Mutants of a minibinder against a bacterial peptidase inhibitor

The binder covered a surface of its target, a bacterial peptidase inhibitor, made up of an exposed strand bearing tryptophan, tyrosine and isoleucine, together with the neighbouring strands and loops. The 70-residue minibinder paired its first strand with that exposed strand and rested its first and third helices alongside. All structures and binding effects described here were computed, and none was measured.

Target sequence: MRKMMTTAAALVFAAGAVTAVGATQAQAATTASHGCDSGYVCLYPGAGWNNDRPTHKYYTYGAHNLSNMYGTYRIFNNQSGGATMQTCTGYNGTGCQGHLPSGWYIDKDMTPINSIVLNRP

Starting binder sequence: VRIGLRPQSDEEKRASVESALRILRESGADPELYRRLLRALRDPSLRFEALAAFIAAGFGDGDVVVDPPQ

Predicted complex (target, then binder):
Amino acid sequence: MRKMMTTAAALVFAAGAVTAVGATQAQAATTASHGCDSGYVCLYPGAGWNNDRPTHKYYTYGAHNLSNMYGTYRIFNNQSGGATMQTCTGYNGTGCQGHLPSGWYIDKDMTPINSIVLNRP
Amino acid sequence: VRIGLRPQSDEEKRASVESALRILRESGADPELYRRLLRALRDPSLRFEALAAFIAAGFGDGDVVVDPPQ
Repeated sequence: MRKMMTTAAALVFAAGAVTAVGATQAQAATTASHGCDSGYVCLYPGAGWNNDRPTHKYYTYGAHNLSNMYGTYRIFNNQSGGATMQTCTGYNGTGCQGHLPSGWYIDKDMTPINSIVLNRP
Repeated sequence: VRIGLRPQSDEEKRASVESALRILRESGADPELYRRLLRALRDPSLRFEALAAFIAAGFGDGDVVVDPPQ
């Protein structure tokens, strides 16, 4: 994977690790912002930050199914390592569109969206 | 659709450009948007708006409003 893994470099396999240990991302860690901790994708109801109170947050790479998502949400990608995320009209990460890079936020009508995908960098 | 970028460290700024170039390469962008992005990459003052427009177009949601960078 072009991105370093979450906690280990390829050299974590042996006691004699010769390079950075635990540095699995290609980028620096992000900082918490708008109530979204480093490493997370956060969703906020409405076209704003909802007083820095996301109502959904996701950490693990892969697909996350959604339910009862109506109207506009702010999607904020605060993942580390340069990871991207997508919105998907189907469940289980099918019918995905867009690529929102780390650090970016977008206000999107989530009514037709039934999953999101957190992509490995 | 509104799009923006939170304040970035110097390291994050470099990574953001790399991510955008990767997205451009992988996405099969609208040819006109692609040409606008390539032109903007030659002019640093236009780069942020071009990246924002390119990212937003991938989501397919109407007119784009870009928040100023902070």

Each mutant was made from, and compared with, the working design, meaning the best binder so far. Mutations were always in the binder.

Lysine in place of Leu5, in the first strand, was predicted to bind better and was kept. Leucine had touched target Gly103 and Trp104, whereas lysine touched only Trp104, and binder Gln8 gained a hydrogen bond to the backbone of target Ser102. Lysine may suit a partly exposed site, offering a carbon chain to the ring and a charge to water.

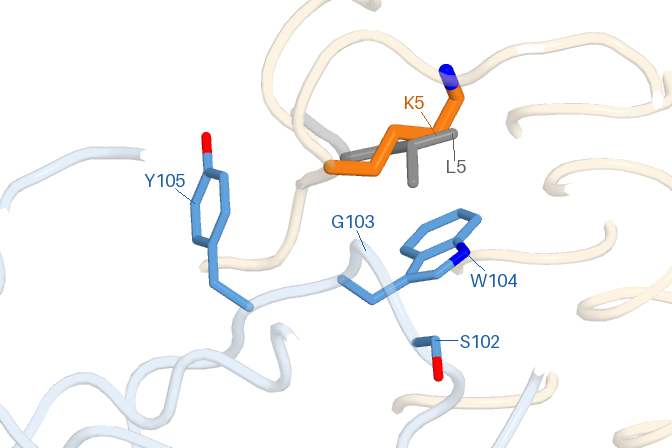
Lysine (orange) in place of Leu5 (gray), with target Ser102, Gly103, Trp104 and Tyr105 in blue. Throughout, dashed lines are the polar contacts of just the one model drawn; a bond that most other predictions lack is treated as absent in the text.

Threonine in place of Ser19, in the first helix, gave a predicted gain and was carried forward. Serine had hydrogen-bonded to the backbone of target Gly82, while threonine only grazed Gly82 and Thr84. These contacts did not explain the gain.

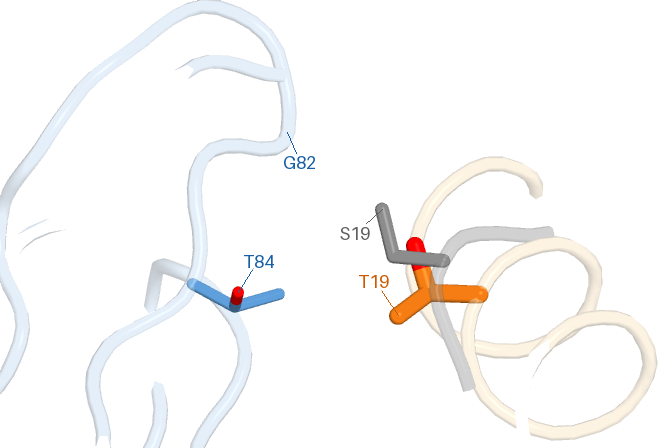
Threonine in place of Ser19, near target Gly82 and Thr84.

Aspartate in place of Arg6, in the loop after the first strand, was predicted to bind far worse and was dropped. The backbone bond to target Gly103 and contact with Phe76 survived, but hydrogen bonds to target Ser33 and His34 replaced the one to Asn78. Binder Gln8 also lost its bond to target Ser102. A short, negatively charged side chain appeared to fit poorly here despite its new partners.

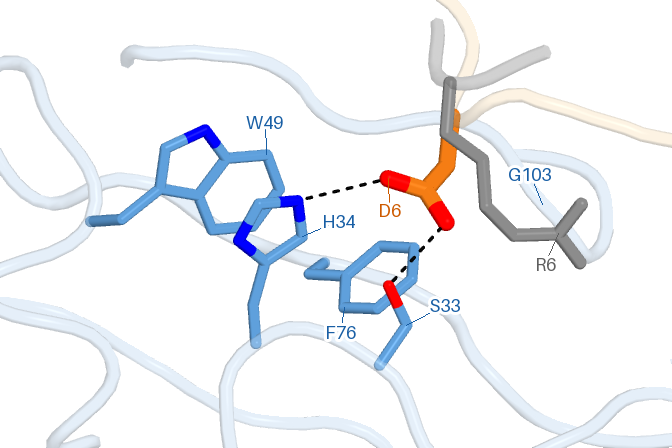
Aspartate in place of Arg6, with the earlier binder overlaid on the new pose, near target Ser33, His34, Phe76 and Gly103.

Alanine in place of Gly4, valine in place of Phe59 and proline in place of Asp67 together brought a large predicted loss and were discarded. Gly4 in the strand and Asp67 in the closing loop had hydrogen-bonded to target Tyr105, while Phe59 in the third helix had lain against a patch including target Leu100 and Ile106. The mutant could not be placed reliably on the target, and no single mutation could be blamed.

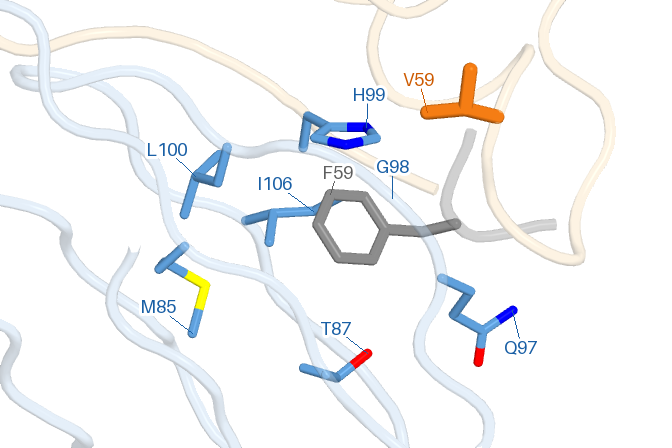
Valine in place of Phe59, overlaid on the earlier design's pose, near target Thr87, His99, Leu100 and Ile106.

Valine in place of Gly4 was expected to hurt and was not kept. The backbone bond to target Tyr105 gave way to a glancing contact, the binder shifted, and its Arg2 and Ile3 parted from target Asp107 and Ile106, respectively. The paired strands probably left too little room for a branched side chain.

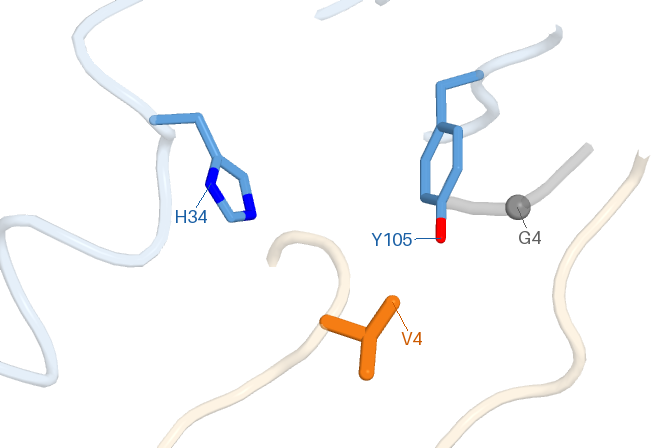
Valine in place of Gly4, with the earlier binder overlaid on the new pose, near target His34 and Tyr105.

Lysine in place of Arg2, in the first strand, was predicted to be helpful and entered the working design. Both residues paired with the backbone of target Asp107 and sat near the like charge of target Arg74. Elsewhere, binder Thr19 bonded to the backbone of target Gly82 and binder Phe54 met target His99 and Pro101, while binder Phe59 lost its contact with target Thr87 and its bond to Lys108. The benefit may have come from these distant adjustments.

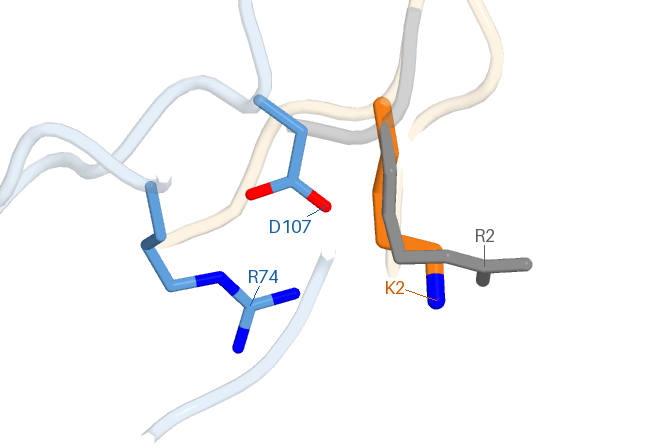
Lysine in place of Arg2, beside target Arg74 and Asp107.

A mutant with alanine in place of Ile3, valine in place of Gln8 and aspartate in place of Gly58 was predicted to bind far worse and was set aside. Position 3 lost its packing against target Trp104 and Ile106, and position 8 its bond to target Ser102. The binder moved, separating its Lys2 from target Asp107. Asp58, in the third helix, added hydrogen bonds to target His99, which apparently could not offset the loosened strand.

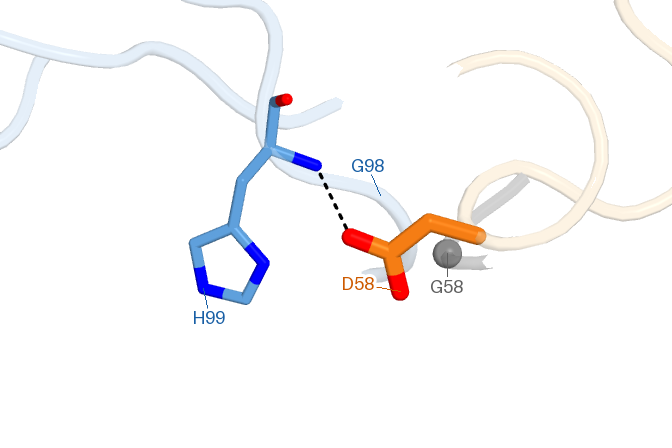
Aspartate in place of Gly58, beside target Gly98 and His99.

Isoleucine in place of Gln8 was predicted to be harmless but offered no advantage, so glutamine stayed. This loop position traded its bond to the backbone of target Ser102 for contact with Gly103, and binder Arg6 gained a bond to the backbone of target Gln79. The Ser102 bond thus seemed replaceable.

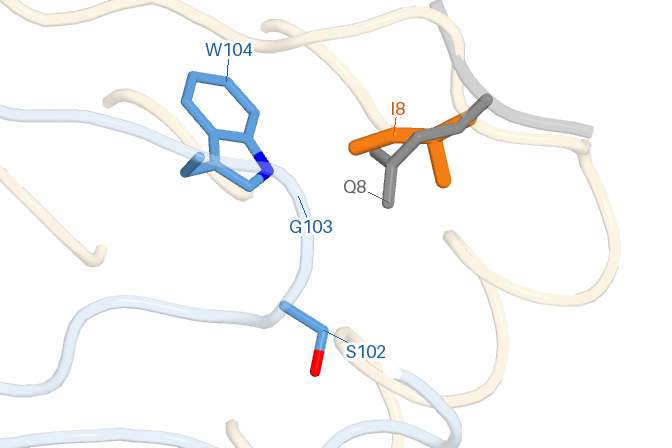
Isoleucine in place of Gln8, near target Ser102, Gly103 and Trp104.

Methionine in place of Phe48, in the third helix, left predicted binding about the same and was not adopted. Both side chains rested against target Trp104, suggesting that a flexible nonpolar chain could stand in for the aromatic ring.

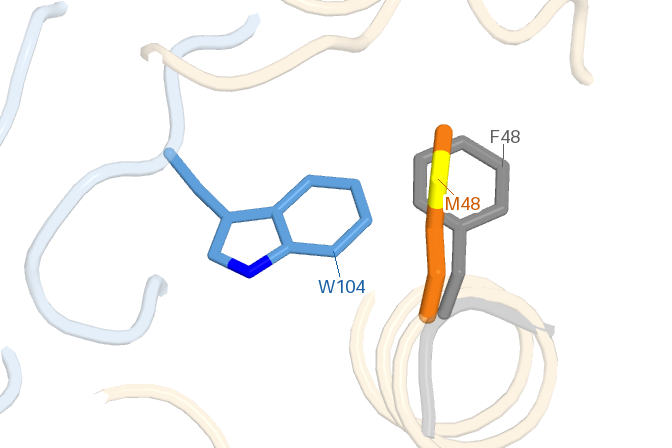
Methionine in place of Phe48, beside target Trp104.

Tyrosine in place of Ala15, in the first helix, produced a large predicted loss and was rejected. Alanine had only brushed target Gly81 and Gly82, whereas tyrosine pressed against them. Binder Thr19 lost its bond to target Gly82, and binder Phe54 left target His99 and Pro101. The rigid ring may have propped the helices away from the surface.

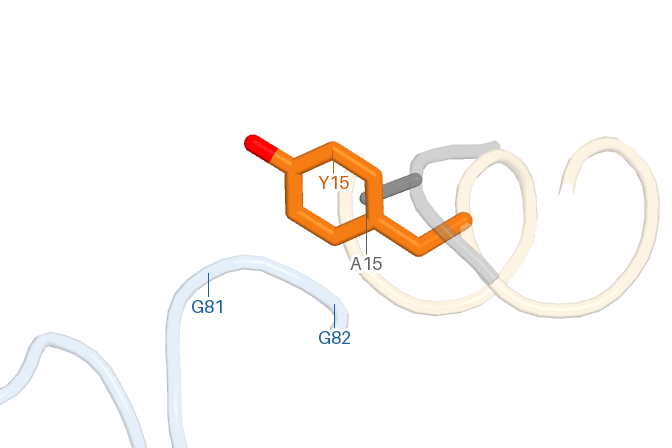
Tyrosine in place of Ala15, beside target Gly81 and Gly82.

With methionine in place of Val1, arginine in place of Lys2 and serine in place of Lys5, the binder was predicted to bind better, and all three strand mutations were retained. Met1 touched target Ile106 but no longer Asp107, Arg2 made the same contacts as lysine, and Ser5 still met target Trp104. Binder Arg6 gained a bond to the backbone of target Gln79. The gain belonged to the combination, which included reversing a mutation previously predicted to help.

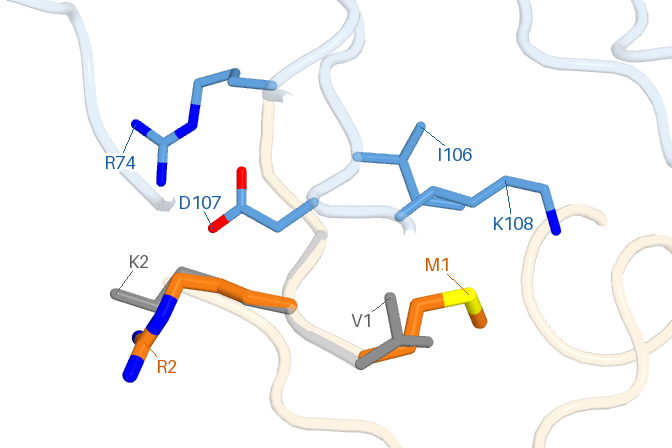
Arginine in place of Lys2 and methionine in place of Val1, near target Arg74, Ile106, Asp107 and Lys108.

Leucine in place of Arg6 was predicted to be neutral, and arginine remained. Leucine gave up the hydrogen bonds to target Asn78 and Gln79, but kept the backbone bond to Gly103 and nestled against His34, Trp49 and Phe76. Nonpolar packing seemingly compensated, implying that aspartate had suffered from more than the absence of a positive charge.

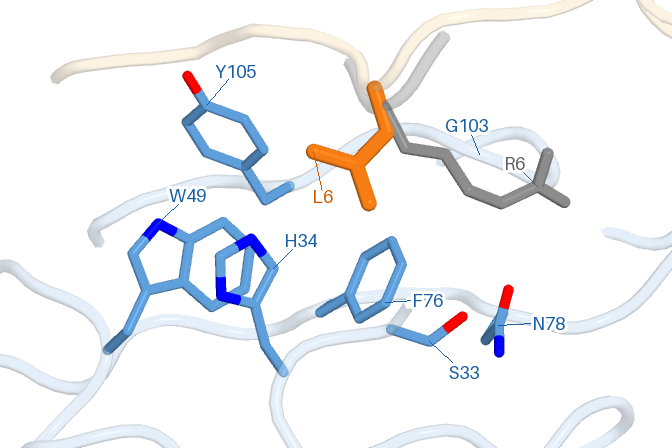
Leucine in place of Arg6, near target His34, Trp49, Phe76, Asn78 and Gly103.

Glutamate in place of Arg22, in the first helix, made little predicted difference and was not kept. Arginine had bonded to the backbone of target Pro121, while glutamate found no lasting partner. That bond, at the end of the target chain, probably contributed little.

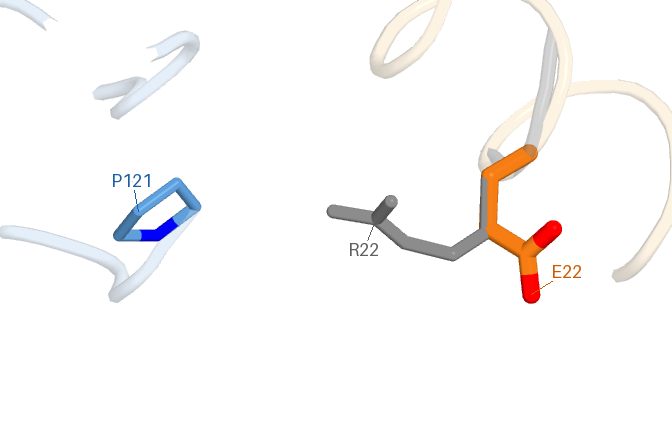
Glutamate in place of Arg22, near target Pro121.

Arginine in place of Ala15 was expected neither to help nor to hurt, and alanine stayed. Contact with target Gly81 disappeared, as did the bond from binder Arg6 to target Gln79. Unlike tyrosine, flexible arginine could presumably turn toward solvent.

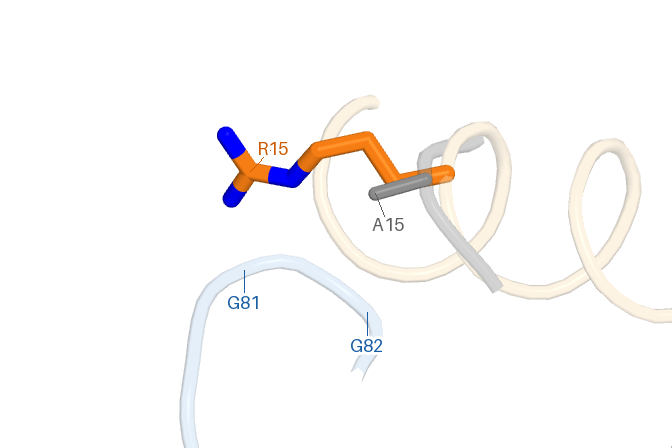
Arginine in place of Ala15, near target Gly81 and Gly82.

Alanine in place of Ile3, this time alone, was predicted to be harmful and was dropped. Alanine still touched target Trp104 and Ile106, but its methyl group probably buried less of these nonpolar side chains than isoleucine had.

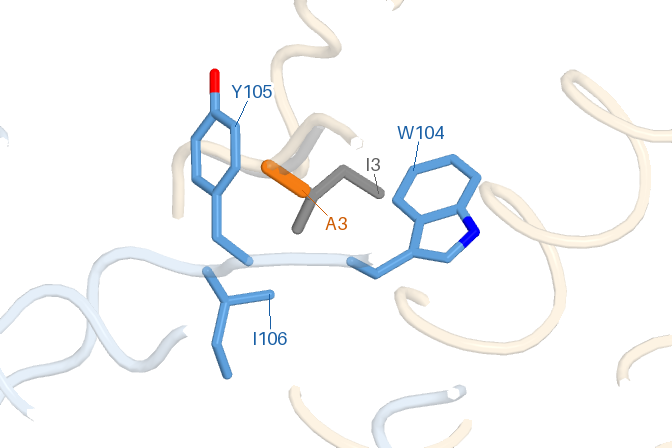
Alanine in place of Ile3, beside target Trp104, Tyr105 and Ile106.

Lysine in place of Arg6, alanine in place of Ser16 and phenylalanine in place of Leu51 were together predicted to bind worse and were not retained. Lys6 bonded to target Asn78 but not Gln79, and Ala16 lost the faint contacts serine had made from the first helix. Phe51, in the third helix, reached target Pro101 as well as Trp104. The binder shifted and its Thr19 lost the bond to target Gly82, effects that could not be traced to one mutation.

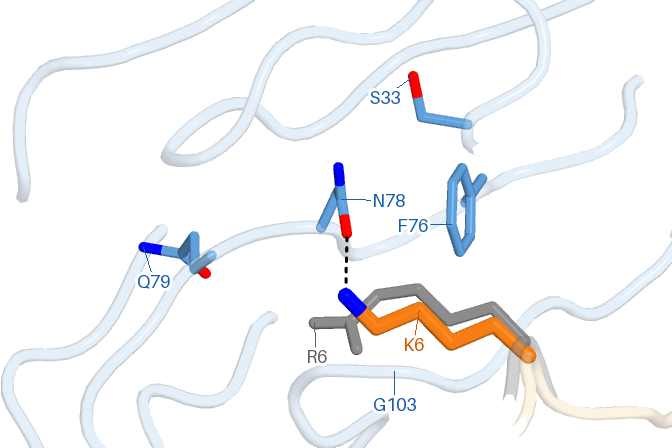
Lysine in place of Arg6, near target Phe76, Asn78, Gln79 and Gly103.

Combining glutamine in place of Thr19, valine in place of Phe48 and phenylalanine in place of Ile55 gave a large predicted loss, leaving the working design unchanged. Gln19 touched target Gly82 and Pro121 without threonine's hydrogen bond, and the smaller Val48 still met target Trp104. Phe55, in the third helix, added target Tyr105 and Ile106 to isoleucine's contacts with Leu100, Pro101 and Trp104. The fit around the tryptophan may have suffered, though the mutations were not tested separately.

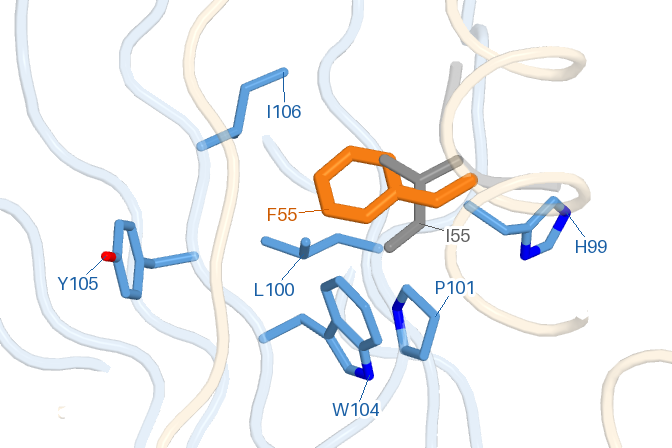
Phenylalanine in place of Ile55, near target Leu100, Pro101, Trp104, Tyr105 and Ile106.

Leucine in place of Phe59 was predicted to bind about equally well and was not adopted. It retained contact with target Gly98, His99, Leu100 and Ile106 but not Gln97 or Lys108. Binder Gln8 also lost its contacts, and binder Gly58 its backbone bond to target Gly98. Covering the nonpolar centre of this patch appeared sufficient.

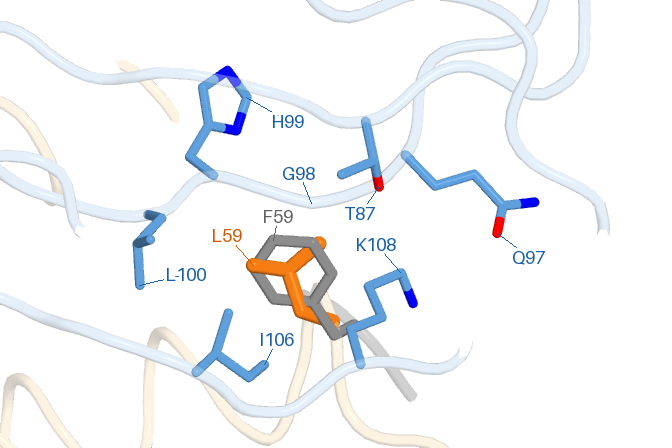
Leucine in place of Phe59, near target Gly98, His99, Leu100, Ile106 and Lys108.

The best design overall carried methionine in place of Val1, serine in place of Leu5 and threonine in place of Ser19, with position 2 back at arginine. It was predicted to bind far better than the starting binder, and its interface was modelled with confidence.

Final binder sequence: MRIGSRPQSDEEKRASVETALRILRESGADPELYRRLLRALRDPSLRFEALAAFIAAGFGDGDVVVDPPQ

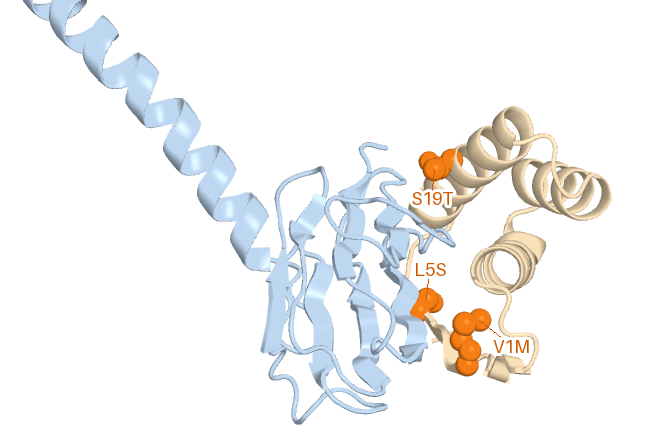
The final complex, with the target in pale blue, the binder in pale orange and side chains that differ from the start as orange spheres.

Overall, the predictions favored a binder strand closely paired with the target backbone at Gly103, Tyr105 and Asp107. Within the binder, they favored glycine at position 4, a substantial nonpolar side chain such as isoleucine at 3, a polar residue at 5, arginine or leucine at 6 and threonine at 19. Nonpolar binder residues at 48, 51, 52, 55 and 59 covered the patch around target Leu100, Trp104 and Ile106, with methionine tolerated at 48 and leucine at 59. Hydrogen bonds from binder positions 8 and 22 appeared dispensable. The predictions disfavored valine at 4, alanine at 3, aspartate at 6 and tyrosine at 15, even where the new side chain added contacts of its own.